Designing a minibinder against a carrier domain-containing protein from the FCB group

Target sequence: MATGTWEKLRMLVSKQFSIHQRHIKPDTNIYADLGADELDILNLSIRVEETFNIHIPNEKLATLRGRAEGIVALIATLSCEQRPARTLGTLNSQGK

Starting binder: PSEEELIREIRRLIREGLEQQSKIQRLLIEIYRLRIRESGEDEEEALEKLFEIFEGLEYFREHGNVEEAERFVDRMLQ

Predicted starting complex, target first:
């Protein structure tokens, strides 16, 4: 899961900022290293929401200004929180 | 693409239904990039307008009113 999330995020960042995926590392800062402005951050958030089928609350957008690994963590958190209830029951390791 | 062309595409996407909301949102961002670059619009003010439009479109998506959504976007972009 985390591996697939990372690869997808790296592809999104690569396409949006026109840089090769190999230059995007877990510690890459979207804002400082890639020169993103606030419209870039908003656009990236929209692409992330679509790709991962999640909703990023406005108060969480600041995470996208930071390191790529922090964005992966946000995606994982929101994906877990926003999963359909039936799926959560199936995973049961949290309930046991 | 000119602002007029972007607005026409947004109207087309709204009329097809609000299923392509992410694409509409990205076109709205491009309109405000043009306004910042070409007309000197303040970036923070542009973000505030974009958030307002996004909230309105989400409301219309949830309530299924395409005609009202189109009029709303036209009003916000005037």
């Amino acid at each position: 899961m985390a591996t697939g999330t990372w690869e997808k995020l790296r592809m999104l960042v690569s396409k949006q900022f026109s840089i090769h995926q190999r230059h995007i590392k877990p510690d890459t800062n979207i804002y400082a290293d890639l020169g993103a402005d606030e419209l870039d951050i908003l656009n990236l958030s929209i692409r992330v929401e679509e790709t991962f089928n999640i909703h990023i609350p406005n108060e969480k957008l600041a995470t996208l200004r930071g390191r790529a690994e922090g964005i992966v963590a946000l995606i994982a958190t929101l994906s877990c929180e926003q999963r359909p209830a039936r799926t959560l029951g199936t995973l049961n390791s949290q309930g046991k | 693409p000119s602002e007029e062309e972007l607005i026409r595409e947004i109207r087309r996407l709204i009329r097809e239904g609000l299923e392509q909301q992410s694409k509409i949102q990205r076109l709205l961002i491009e309109i405000y990039r043009l306004r910042i670059r070409e007309s000197g619009e303040d970036e923070e003010e542009a973000l505030e307008k974009l958030f307002e439009i996004f909230e309105g479109l989400e409301y219309f998506r949830e309530h299924g009113n395409v005609e009202e959504a189109e009029r709303f976007v036209d009003r916000m972009l005037q």

All structures and outcomes here were predicted by a model, and none was tested experimentally.

1. The first round made the change Ile29Gly in the binder's second helix, where isoleucine had rested against target Leu39, Leu42 and Asn43. When it was introduced, predicted binding was greatly weakened, and the starting design remained the incumbent. The variant could not be placed reliably on the target. Glycine probably both removed hydrophobic packing and destabilized the helix.

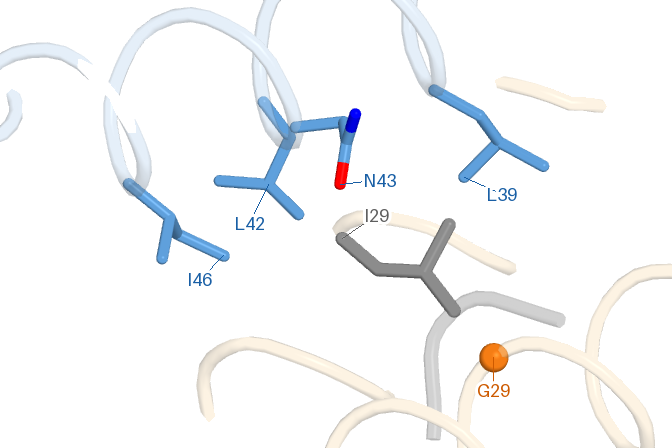
Ile29Gly laid onto the earlier pose, with the old side chain gray, the new residue orange, and target Leu39, Leu42, Asn43 and Ile46 blue. Dashes in these pictures mark polar contacts in a single prediction; the text counts only contacts that most of the models share.

2. Leu47Glu/Leu50Gln altered the third helix, where Leu47 had touched target Glu38 and Leu39, and Leu50 had touched target Leu42. The model classed the pair as strongly affinity-reducing, and it was dropped. No dependable bound arrangement emerged. Polar side chains likely suited the target's leucines poorly, though neither change was tested alone.

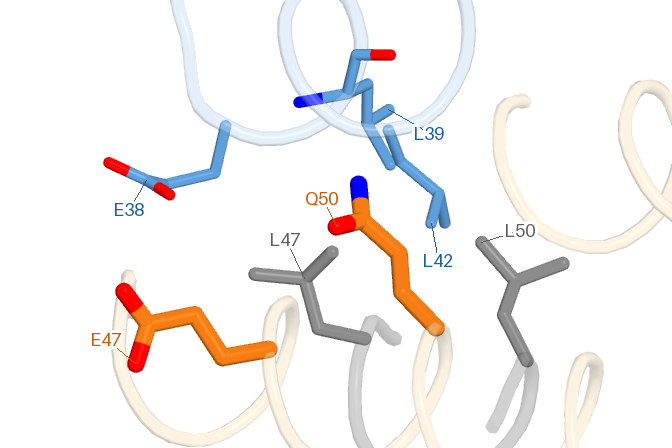
Leu47Glu/Leu50Gln laid onto the earlier pose, with target Glu38, Leu39 and Leu42.

3. Phe54Lys replaced a third-helix ring that had lain against target Leu42 and Ile46. With this change present, the binder's predicted hold tightened, and the variant became the incumbent. Lysine formed a salt bridge with target Glu49, a pairing of opposite charges that apparently outweighed the lost packing.

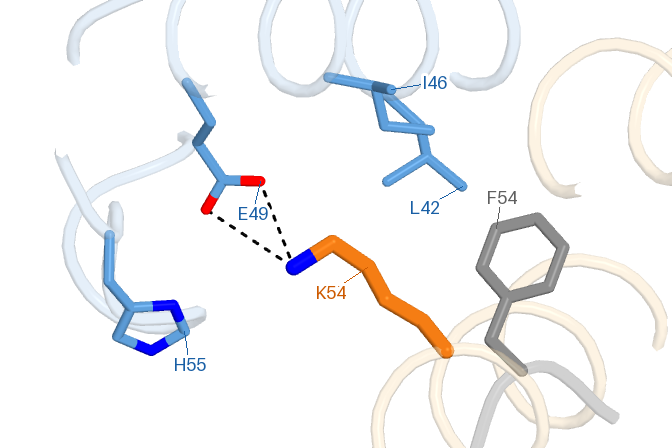
Phe54Lys with target Leu42, Ile46, Glu49 and His55.

4. Ser22Pro replaced a second-helix serine that had touched and hydrogen-bonded to target Glu50. All told, the variant was predicted to bind more weakly, and the incumbent stayed. Proline kept the contact without the hydrogen bond, while binder Ile29 gained contact with target Leu39. The missing hydroxyl, or proline's tendency to distort helices, may have been responsible.

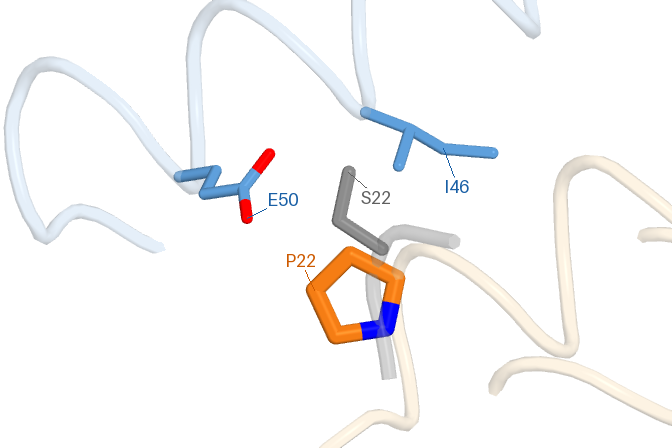
Ser22Pro with target Ile46 and Glu50.

5. Arg26Trp/Phe51Thr spanned both helices. Arg26 had formed a salt bridge with target Glu50 while lying against the like-charged target Arg47, and Phe51 had touched target Leu42, Asn58 and Leu61. Per the model, binding declined, and the pair was discarded. Tryptophan met target Ile46 and Glu50, but threonine only grazed target Asn58. Binder Ser22 and Leu47 lost some packing, although binder Glu43 gained some. Reduced packing plausibly hurt, but neither change could be singled out.

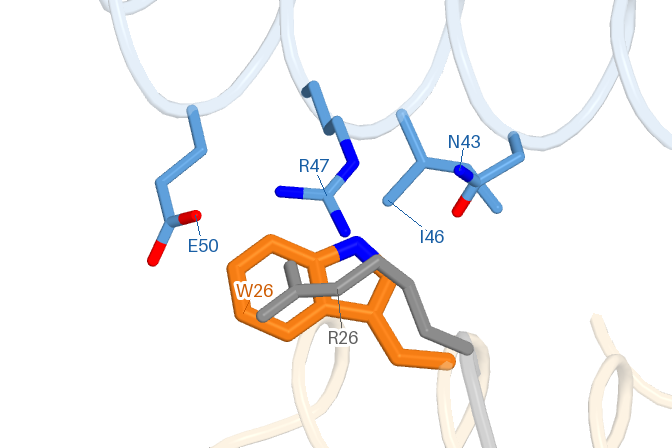
Arg26Trp with target Asn43, Ile46, Arg47 and Glu50.

6. Arg26Met/Phe51Lys replaced the same arginine, beside target Arg47 and Glu50, and the same ring, against target Leu42, Asn58 and Leu61. When the pair entered the incumbent, predicted binding improved, and both were kept. Methionine lay against target Ile46 and Arg47. Lysine touched target Asn58 and Leu61, making a backbone hydrogen bond to the former, and binder Ile29 gained contact with target Leu39. Relieved repulsion and the new bond may both have helped.

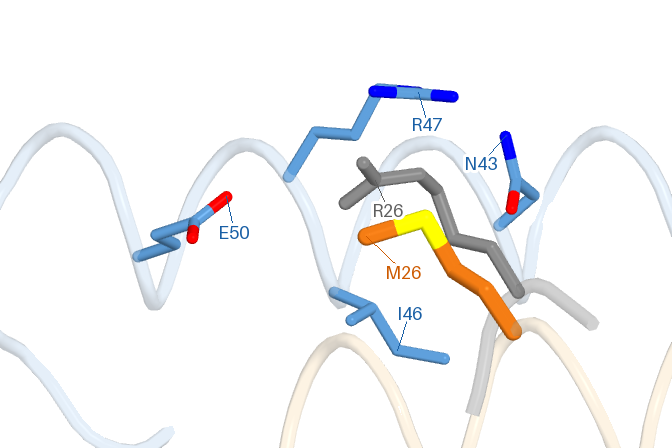
Arg26Met with target Asn43, Ile46, Arg47 and Glu50.

7. Glu55Arg/Glu58Phe removed two third-helix acids. Glu55 had touched and hydrogen-bonded to target Asn58, while Glu58 had hydrogen-bonded to target His55 and sat near target Glu49. The pair was classed as affinity-enhancing in the prediction and carried forward. Arginine formed a salt bridge with target Glu59 and phenylalanine leaned on target His55, though binder Ile29 lost contact with target Leu39. Together, the changes probably matched this acidic surface better.

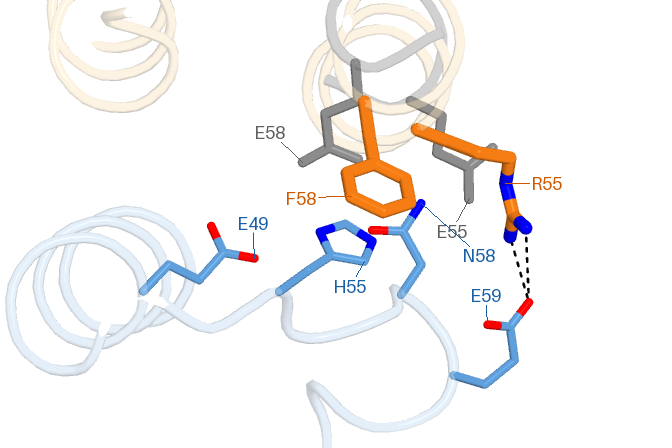
Glu55Arg/Glu58Phe with target Glu49, His55, Asn58 and Glu59.

8. Leu50Ile exchanged the third-helix leucine on target Leu42 for its isomer. With isoleucine present, the modelled hold loosened sharply, so leucine stayed. The new residue still touched target Leu42, leaving the loss unexplained by contacts. Branching nearer the backbone may have fitted the site or the helix less well.

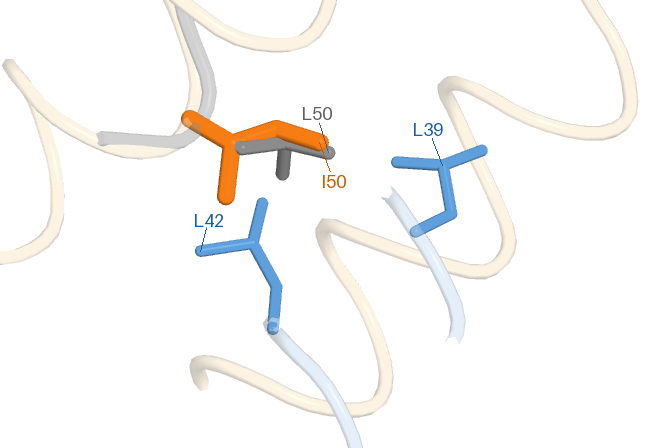
Leu50Ile with target Leu39 and Leu42.

9. Ile36Phe/Arg55Pro changed a second-helix residue that had just reached target Leu39 and the arginine paired with target Glu59. Overall, the variant was predicted to bind far more weakly and was set aside. The model found no convincing placement for it. Proline could not keep the salt bridge and likely disrupted the third helix, though the bulkier phenylalanine may also have contributed.

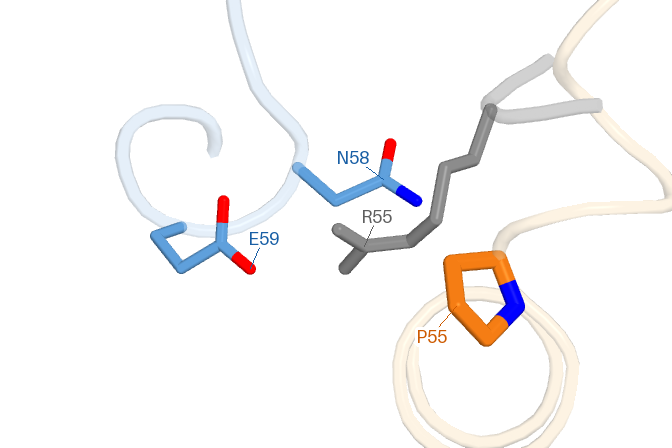
Arg55Pro laid onto the earlier pose, with target Asn58 and Glu59.

10. Ile29Ala shortened the second-helix side chain then resting on target Leu42 and Asn43. Per the model, binding fell steeply, and the incumbent stood. Alanine only brushed target Leu39 and Asn43, while binder Leu50 and Lys54 gained contacts with target Leu39 and Ile46, respectively. Because alanine favors helices, this round and the glycine round together suggested that the position needed hydrophobic bulk.

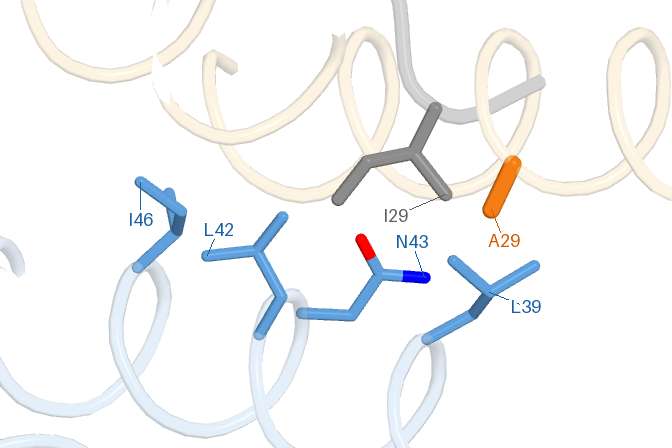
Ile29Ala with target Leu39, Leu42, Asn43 and Ile46.

11. Phe58Gln replaced the third-helix ring lying on target His55. When it was introduced, computed binding weakened, and phenylalanine was retained. Glutamine still touched the histidine, and binder Glu43 gained a hydrogen bond to the backbone of target Glu38. A flat aromatic ring probably complemented histidine better than a flexible amide did.

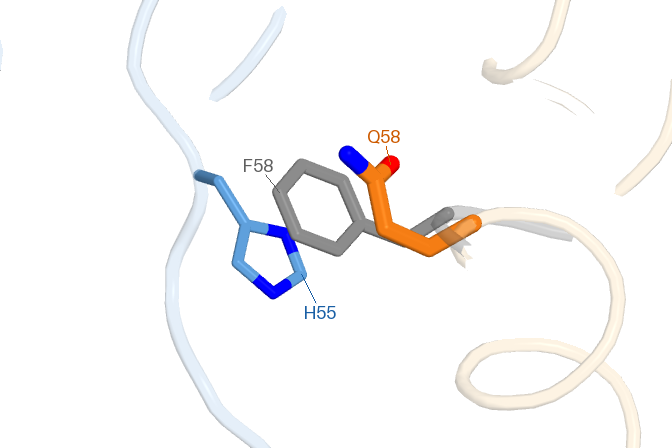
Phe58Gln with target His55.

12. Lys51Glu reversed the charge of a third-helix residue that had touched target Asn58 and Leu61. The prediction classed it as strongly affinity-reducing, and it was not kept. Glutamate preserved the backbone hydrogen bond to target Asn58 and the contact with target Leu61, but no longer nestled against the asparagine. Negative charge was likely also unwelcome in a region containing target Glu59.

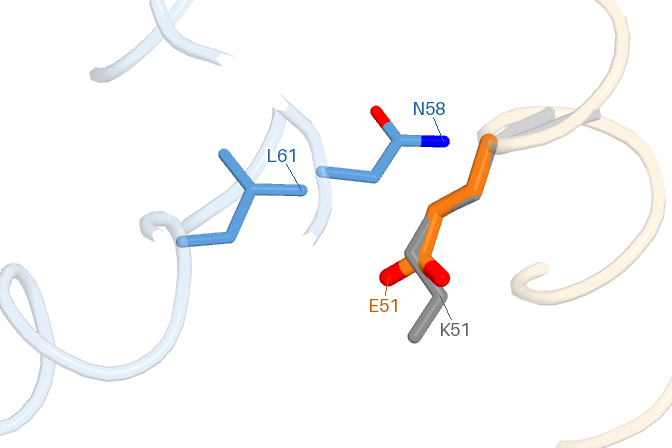
Lys51Glu with target Asn58 and Leu61.

13. Glu52His/Phe58Ile altered a third-helix glutamate that had skimmed target Asn58, along with the ring on target His55. With both present, the predicted hold loosened greatly, and the incumbent remained. Binder His52 made no lasting contact and isoleucine scarcely reached target His55, although binder Glu43 again bonded to the backbone of target Glu38. Losing the ring plausibly mattered, as with glutamine, but its share was unresolved.

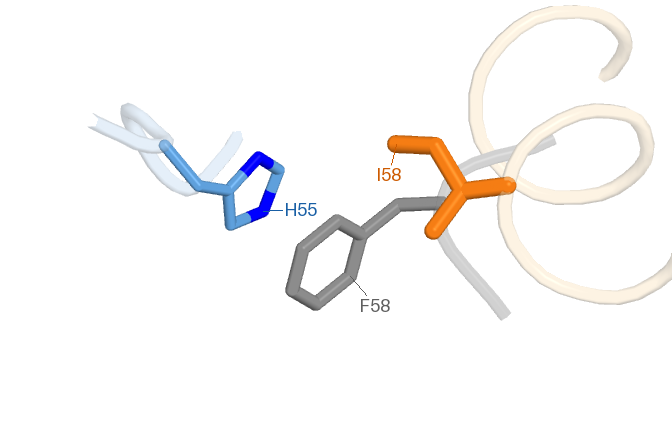
Phe58Ile with target His55.

14. Glu43Asp/Glu52Asp shortened two third-helix acids, the first near the like-charged target Asp37 and the second in faint contact with target Asn58. All told, the variant bound more weakly in the model and was dropped. Binder Asp43 had no consistent partner, and Asp52 kept the faint contact. These small differences did not explain the decline.

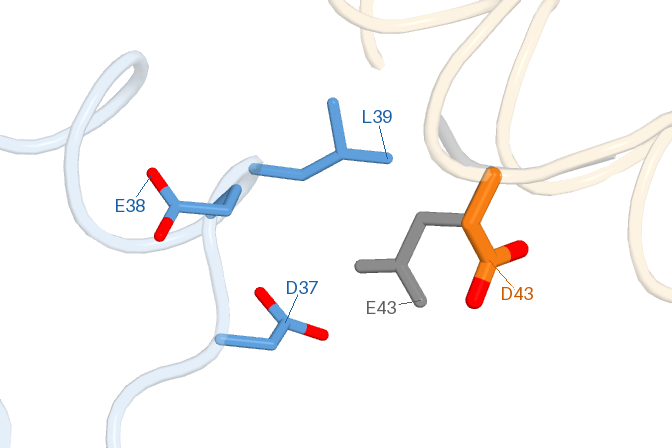
Glu43Asp with target Asp37, Glu38 and Leu39.

15. Leu50Tyr put an aromatic side chain in place of the leucine against target Leu42. Per the model, binding dropped far below the incumbent's, and leucine was retained. No trustworthy complex was obtained. Tyrosine was probably too large, which, alongside the isoleucine result, suggested a site selective for shape.

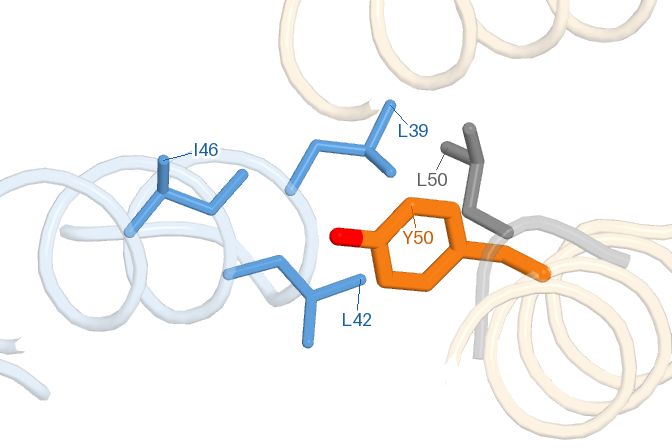
Leu50Tyr with target Leu39, Leu42 and Ile46.

16. Met26Lys/Leu47Asp placed charges where methionine had touched target Asn43, Ile46 and Arg47, and leucine had touched target Glu38. When the pair was introduced, predicted binding was greatly weakened, and neither change was kept. The variant's position on the target was uncertain. Lysine may have been repelled by target Arg47 and aspartate by target Glu38, but their effects were not separated.

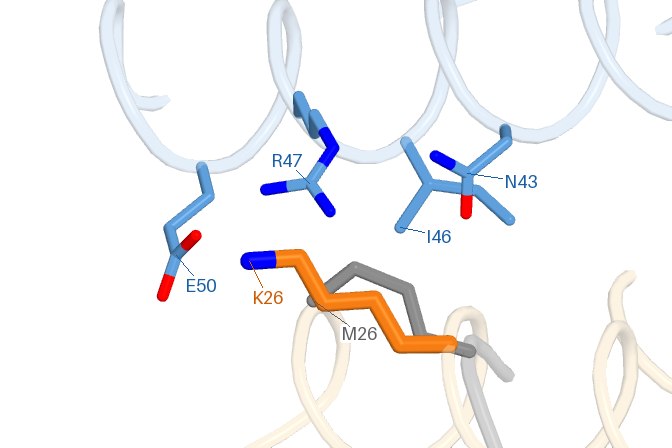
Met26Lys laid onto the earlier pose, with target Asn43, Ile46, Arg47 and Glu50.

The best design was the incumbent from round 7, carrying Arg26Met/Phe51Lys/Phe54Lys/Glu55Arg/Glu58Phe. It was predicted to bind far better than the starting design, and its interface was modelled with confidence.

Final binder: PSEEELIREIRRLIREGLEQQSKIQMLLIEIYRLRIRESGEDEEEALEKLKEIKRGLFYFREHGNVEEAERFVDRMLQ

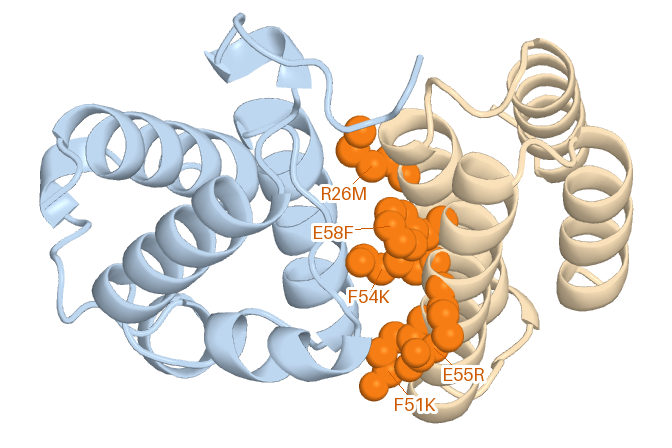
The final complex, with the target pale blue, the binder pale orange, and side chains that differ from the start as orange spheres.

The predictions favored a hydrophobic center bordered by positive charges. In the center, binder Ile29 and Leu50 covered target Leu42, with position 29 needing bulk and position 50 preferring leucine's shape. Binder Gln25 and Met26 covered target Ile46, and binder Leu47 lay against target Glu38. Around them, binder Arg33 paired with target Asp37 and Asp40, Lys54 with target Glu49, and Arg55 with target Glu59. Lys54 also hydrogen-bonded to the backbone of target Ile56. The model further favored lysine at 51 beside target Asn58 and Leu61, an aromatic ring at 58 against target His55, and serine at 22 bonded to target Glu50. Binder Gln25 and Arg33 were never varied, and positions 26, 47 and 55 changed only in pairs, so their preferences were less certain. In the binder, the predictions argued against shrinking Ile29, reshaping Leu50, placing acids beside the target's acidic residues, and putting proline in either contacting helix.